Client: What surface does this minibinder cover on its target, a HIRAN domain-containing protein from Hyphomicrobiales?

Target: MRPGRGWVVPVVGESRYQDVLQMLYRKNGGSGHDIKVSAALVPENDNAADPNAVRVEIESRGVGYLPREMALEYRAALGESSGQCSAKIVGGFELDGGSSAHFGVKLNLAWPPRMK

Starting binder: MKLIKLKNGYYIKVTGRKGKYLAGRALDKDLKPLDSYANFEYVDDKFEPLNISSEDDEDLITESDFDGAEIVQ

Folding the sequences together gives this model.
């Protein structure tokens, strides 16, 4: 997919995938810094809560979704086509007291979305 | 425990820190907890967002909501 001007496209729902994001972060060499990974954008037509959902995957694992309005714009531009873009796994730093801040995902994707 | 008011009228309750980095949970205008979580810095009297993570399929707060954010007494 056409890259954007940086890792500024948001992902939502990541707090439900914190164990997966931690595993992906560590597997890809994460150690106190953001890491670059490849993400897939996958129309999820069988999503019972939202049939327009666009799932974000890293290494074939769901890590969140495009925001609802951006999912509609994705489908308007690309239909049911899946896409691939650069992404960052961010956050996840160890807090004083030993708990972890939440991981997030940011996408590098031109908006409106299009194939190269 | 610090409370930060965002531009949209919602709040962040600071729940943890690591050096200059802060973590917090969003609250609505009535201070009711939301399932959105922010990582940010406090540098030169400004709150600089790093990332926002949520359990919901929609953003209840965004990074731009940190523009003009203030500590609440």
């Amino acid at each position: 997919m056409r890259p954007g001007r940086g890792w500024v496209v948001p992902v939502v729902g990541e707090s439900r995938y914190q164990d997966v994001l931690q595993m992906l972060y560590r597997k890809n060499g994460g150690s106190g810094h953001d890491i670059k990974v490849s993400a897939a954008l996958v129309p999820e037509n069988d999503n019972a809560a939202d049939p327009n959902a666009v799932r974000v995957e890293i290494e074939s694992r769901g890590v969140g979704y495009l925001p609802r309005e951006m999912a509609l714009e994705y489908r308007a531009a690309l239909g049911e086509s899946s896409g691939q873009c650069s992404a960052k796994i961010v956050g996840g730093f160890e807090l004083d007291g030993g708990s972890s801040a939440h991981f997030g995902v940011k996408l590098n994707l031109a908006w409106p979305p299009r194939m190269k | 425990m610090k409370l930060i008011k965002l531009k949209n009228g919602y709040y962040i309750k600071v729940t943890g820190r690591k050096g200059k980095y802060l973590a917090g949970r969003a609250l609505d205008k009535d201070l009711k907890p939301l399932d959105s979580y922010a990582n940010f810095e406090y540098v030169d009297d400004k709150f600089e967002p790093l990332n926002i993570s949520s359990e919901d399929d929609e953003d209840l707060i965004t990074e731009s909501d940190f523009d003009g954010a203030e500590i609440v007494q």

Consultant: Its strands cover target V90, F93, L95 and H102. Binder S54 and the following loop hydrogen-bond along target G13 to R16, while acidic loop residues pair with target R16, R68 and K106. All structures and binding outcomes here are computational estimates, not measurements.

Client: What happens with N to G at position 51, E to D at 58 and E to N at 63?

Consultant: Predicted binding is much weaker, with no reliable placement on the target. The original residues packed against target V90 and formed salt bridges with R68 and K106; losing any of these might matter.

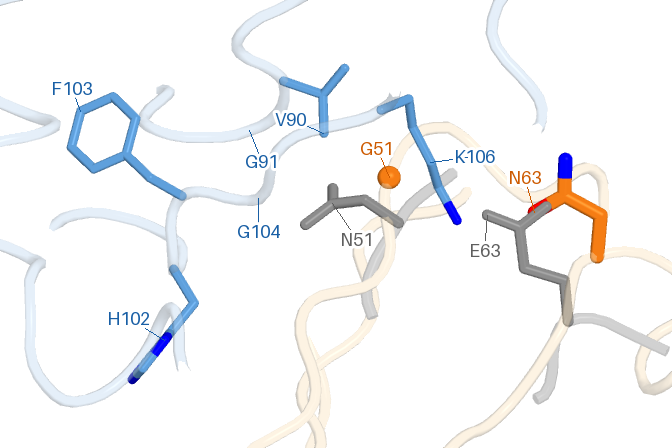
N to G at 51 and E to N at 63 near target V90 and K106, with old side chains gray, new ones orange and target residues blue. The close-ups each come from a single predicted structure, whose polar contacts are dashed; the text counts only contacts that most of the models share.

Client: And T to I at position 15, N to M at 39 and E to D at 58?

Consultant: This variant is predicted to bind far worse, and its position is uncertain. Binder N39 lay against target F93 and hydrogen-bonded to the H102 backbone, a bond methionine is poorly equipped to replace.

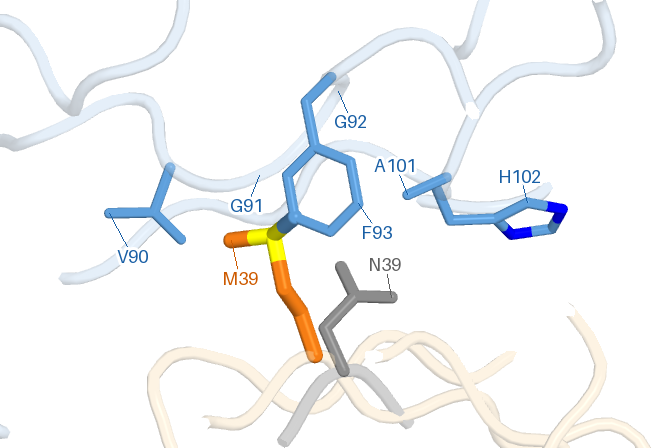
N to M at 39, near target F93 and H102.

Client: What about I to L at position 52, E to T at 55 and D to N at 59?

Consultant: The modelled interaction gets weaker. Binder T55 keeps the contacts with target S15 and R16, and the other edited positions remain peripheral. Neighboring contacts rearrange, without revealing a clear cause.

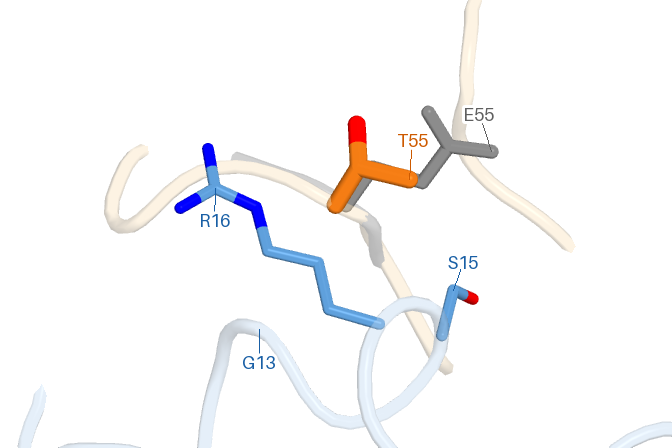
E to T at 55, near target S15 and R16.

Client: N to M at position 39, P to F at 49 and E to D at 58?

Consultant: It is a much poorer predicted binder, with no dependable structure for the complex. Binder P49 had no lasting contact, so suspicion falls on replacing N39's amide or shortening E58, the partner of target R68.

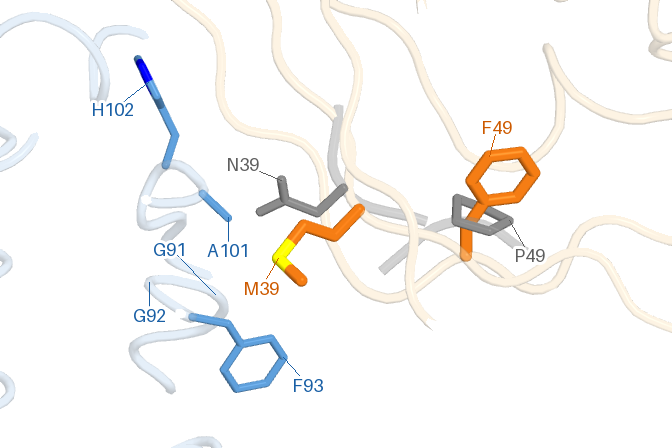
N to M at 39 and P to F at 49, with target F93 and H102.

Client: How about L to A at position 22, A to L at 23 and I to V at 52?

Consultant: These edits are predicted to destabilize the complex greatly, leaving its arrangement unclear. Binder A23 rested against target L95, where leucine may be too bulky; the other two only grazed the target.

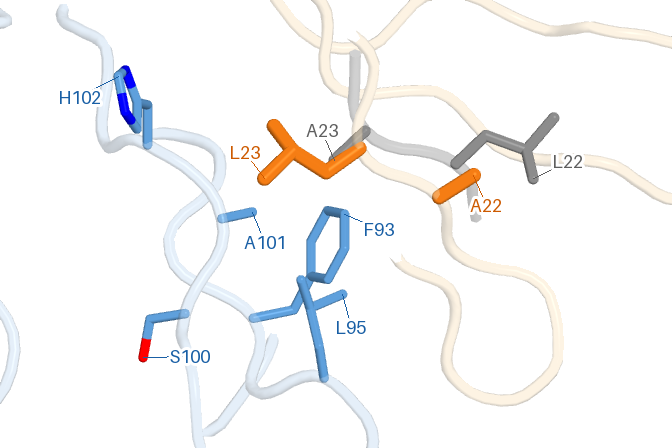
A to L at 23 and L to A at 22, near target F93 and L95.

Client: S to M at position 54, D to S at 59 and E to W at 63?

Consultant: Predicted binding is far weaker, without a convincing fit. Methionine may crowd the spot where binder S54 bonded along target G13 to S15, and tryptophan cannot keep the salt bridge to target K106.

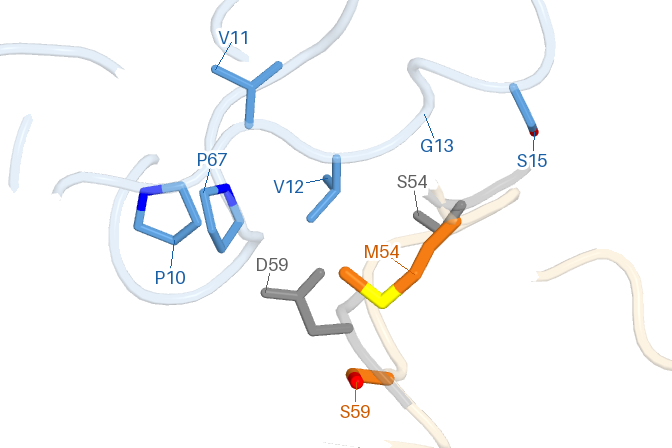
S to M at 54 and D to S at 59, near target G13, S15 and P67.

Client: Take S to H at position 53, D to A at 56 and E to R at 58.

Consultant: That variant is predicted to bind much worse and cannot be placed reliably. Histidine may not fit where binder S53 met target H102 and F103, while arginine could repel target R68.

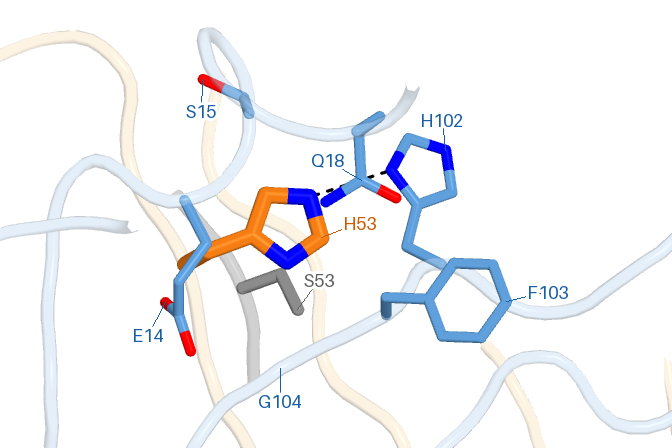
S to H at 53, near target H102 and F103.

Client: Y to L at position 37, D to E at 57 and D to L at 59?

Consultant: Predicted binding is about the same, so the starting design remains the reference. Binder L59 gains nonpolar packing against target P10, V12 and P67. Possibly offsetting that, binder L37 loses target S15, and binder E57 leaves target R16 to sit near the like-charged D50.

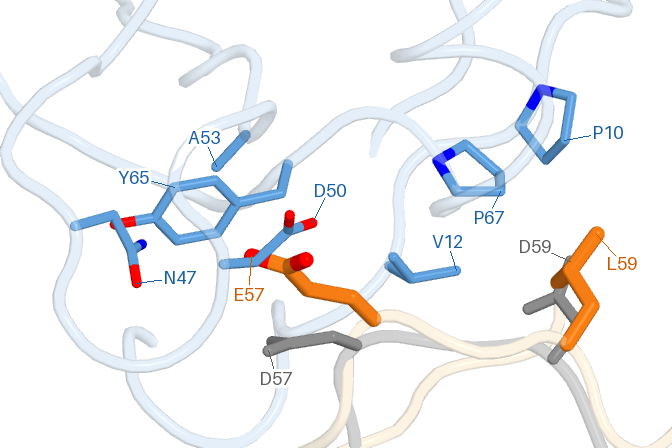
D to E at 57 and D to L at 59, near target V12, D50 and P67.

Client: And G to E at position 16, S to Y at 53 and E to D at 55?

Consultant: The modelled interaction gets much weaker. Binder E16 gains a hydrogen bond to target S99, but the binder shifts: its Y53 lacks serine's bond to target F103, and its D55 loses target S15 and R16. Tyrosine's bulk may drive the shift.

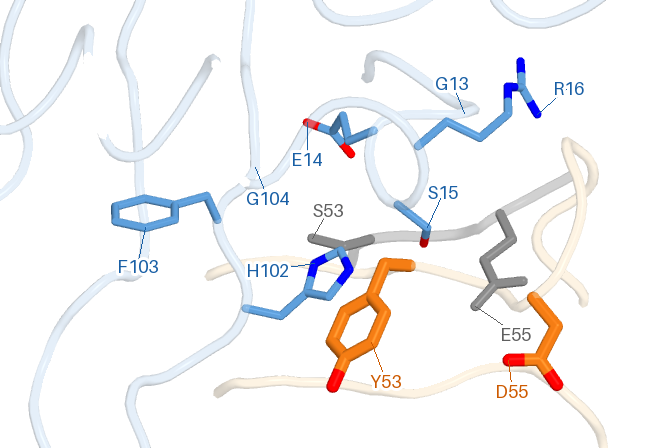
S to Y at 53 and E to D at 55, with target S15, R16 and H102.

Client: What of Y to H at position 37, I to F at 52 and E to K at 63?

Consultant: This is a far poorer predicted binder. Binder H37 keeps target H102 but loses S15. The charge reversal removes the salt bridge to target K106, whose hydrogen bond to binder L50 also disappears.

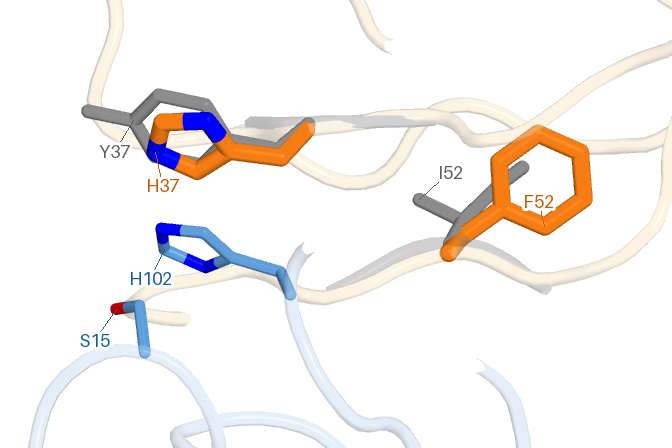
Y to H at 37 and I to F at 52, with target S15 and H102.

Client: Y to F at position 21, Y to A at 37 and E to P at 58?

Consultant: This variant is predicted to bind better and becomes the reference, carrying all three edits forward. Binder P58 trades glutamate's salt bridge with target R68 for packing against P10, V12 and P67, a nonpolar patch that suits its ring. Binder F21 and A37 still meet target F93 and H102, respectively. Proline plausibly helps, but its effect is not isolated.

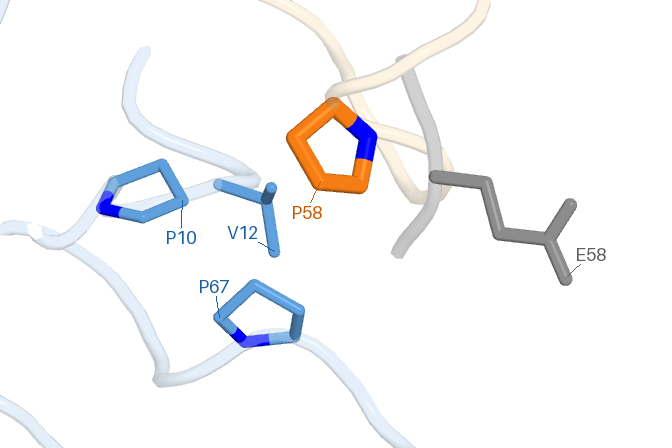
E to P at 58 near target P10, V12 and P67, with the old binder overlaid on the new pose.

Client: How about A to G at position 23, L to H at 50 and E to A at 55?

Consultant: Against the new reference, predicted binding is much weaker, and no trustworthy arrangement emerges. Glycine removes the methyl group that touched target L95, and alanine lacks the side chain that hydrogen-bonded to target S15.

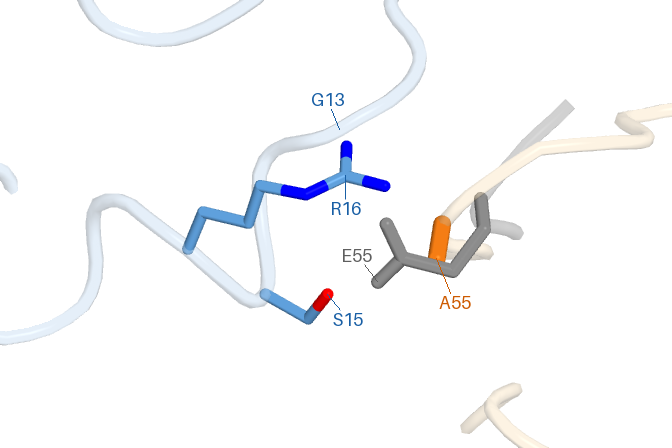
E to A at 55, near target G13 and S15.

Client: G to K at position 16, F to N at 21 and A to S at 37?

Consultant: They are predicted to destabilize the complex severely, leaving the placement uncertain. All add polarity, beside target L95, F93 and H102 respectively, which may disturb packing.

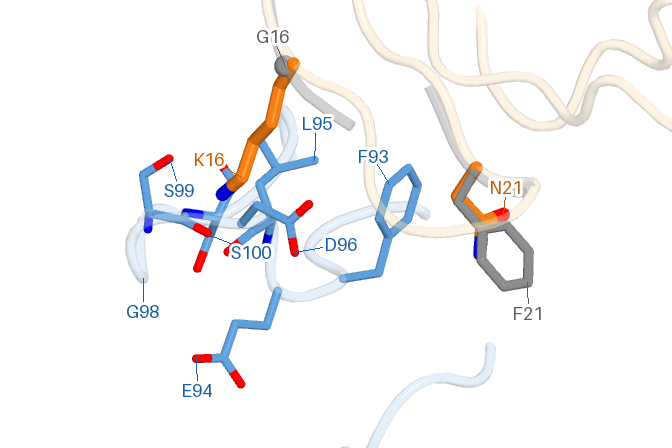
G to K at 16 and F to N at 21 near target F93 and L95, overlaid on the reference pose.

Client: And G to A at position 16, L to F at 22 and N to Q at 39?

Consultant: The modelled interaction gets far weaker, with no well-defined complex. Binder G16 and L22 made only glancing contact. Glutamine keeps binder N39's amide but may be too long for the bond to target H102.

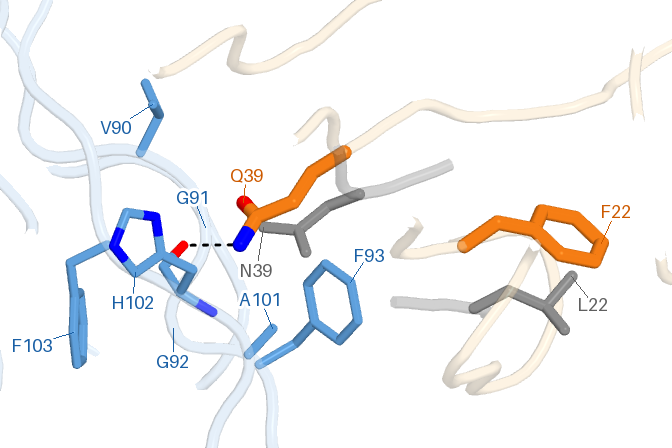
N to Q at 39 and L to F at 22, near target F93 and H102.

Client: L to F at position 22, N to I at 39 and E to K at 55?

Consultant: It is predicted to bind much worse, again without a dependable placement. Isoleucine's side chain cannot hydrogen-bond to target H102, and lysine replaces the partner of target S15 with a positive charge near R16.

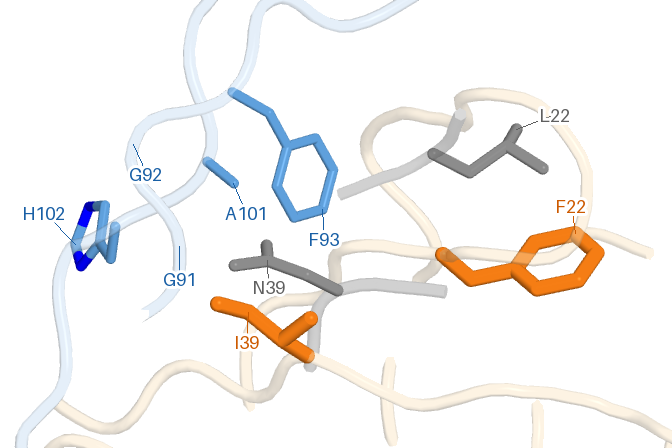
N to I at 39 and L to F at 22, near target F93 and H102.

Client: What about N to S at position 51, E to A at 55 and D to R at 56?

Consultant: Predicted binding is far weaker. New salt bridges form, including binder R56 with target D50, but apparently cannot cover the losses: binder A55 lacks the bonds to target G13 and S15, and binder P58 leaves its nonpolar patch.

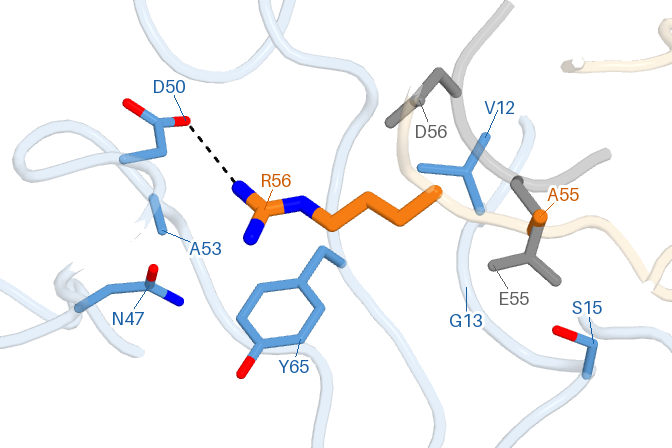
D to R at 56 and E to A at 55, near target G13, S15 and D50.

Client: R to E at position 17, L to F at 22 and N to S at 51?

Consultant: That makes a poorer predicted binder, which the contacts do not explain. Binder E17 keeps the backbone bond to target D96, binder S51 still meets target V90, and binder F22 stays peripheral.

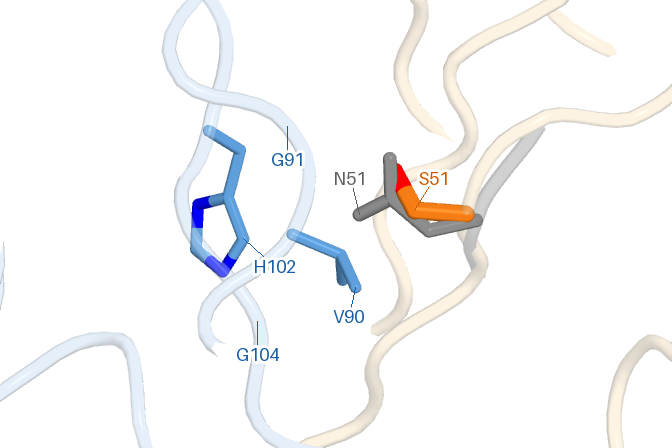
N to S at 51, near target V90.

Client: Take K to R at position 18, L to Y at 50 and E to R at 55.

Consultant: The modelled interaction gets much weaker, and its geometry is unresolved. Binder K18 lay against target E94 and L95, and binder E55 bonded to target S15. Added bulk, or positive charge near target R16, could be responsible.

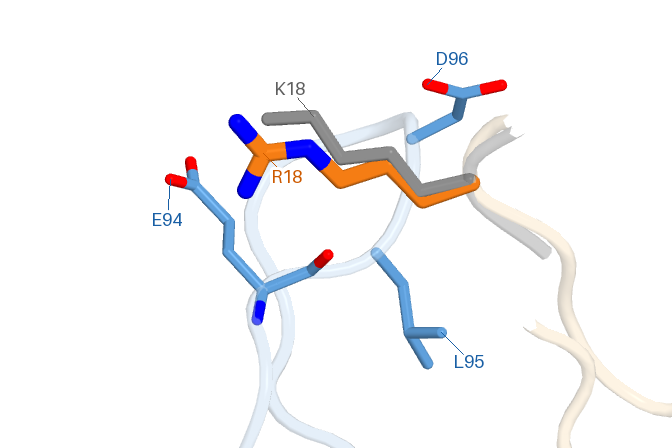
K to R at 18 near target E94 and L95, overlaid on the reference pose.

Client: And F to S at position 21, E to D at 55 and D to N at 56?

Consultant: Together they are predicted to stabilize the complex, making this the reference. Binder S21 still contacts target F93, binder D55 keeps the bonds to target G13 and S15, and binder N56 only brushes target V12. Binder A23 gains packing with target A101, and binder S53 a hydrogen bond to target E14, so the benefit may be indirect.

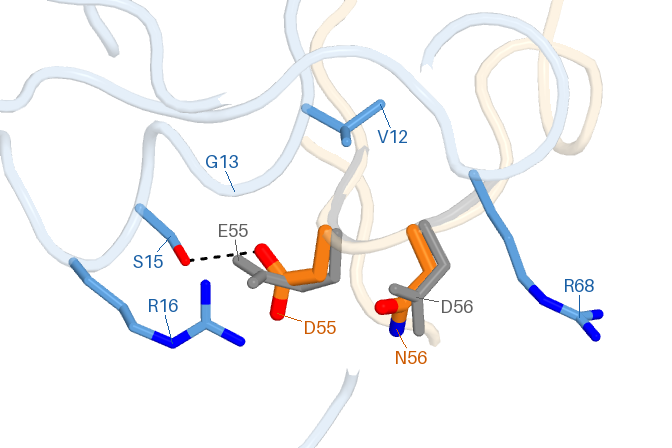
E to D at 55 and D to N at 56, near target V12, G13 and S15.

Client: Which design is best overall?

Consultant: That one, a better predicted binder than the start, carrying S21, A37, D55, N56 and P58: MKLIKLKNGYYIKVTGRKGKSLAGRALDKDLKPLDSAANFEYVDDKFEPLNISSDNDPDLITESDFDGAEIVQ

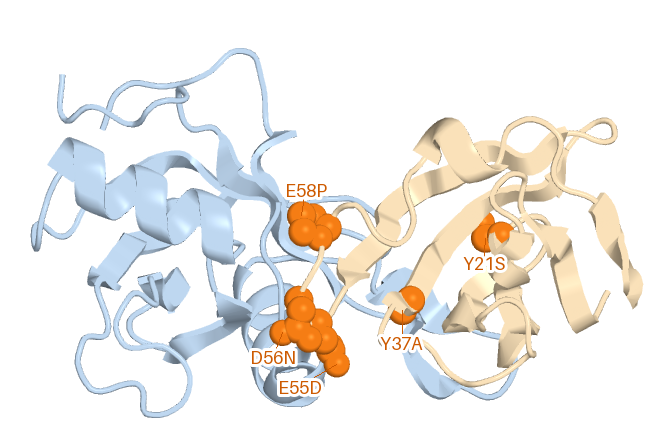
The final complex, with the target pale blue, the binder pale orange and side chains changed from the start as orange spheres.

Client: So what does this target want from a binder?

Consultant: The predictions favor compact side chains: binder A23 against target L95 and A101, binder A37 against target H102, and binder P58 on target P10, V12 and P67. Binder position 21 meets target F93 but need not be aromatic, and binder N51 covers target V90.

For hydrogen bonds, they favor binder N39 at the target H102 backbone, serines at 53 and 54 beside target E14 and G13, and an acidic residue at 55 reaching target S15. Binder R17 holds target D96 through its backbone.

They argue against replacing binder N39, adding bulk at 23, 53 or 54, or placing alanine or positive charge at 55. These are inferences from grouped edits, and context matters: binder D55 accompanies both stronger and much weaker predicted binding.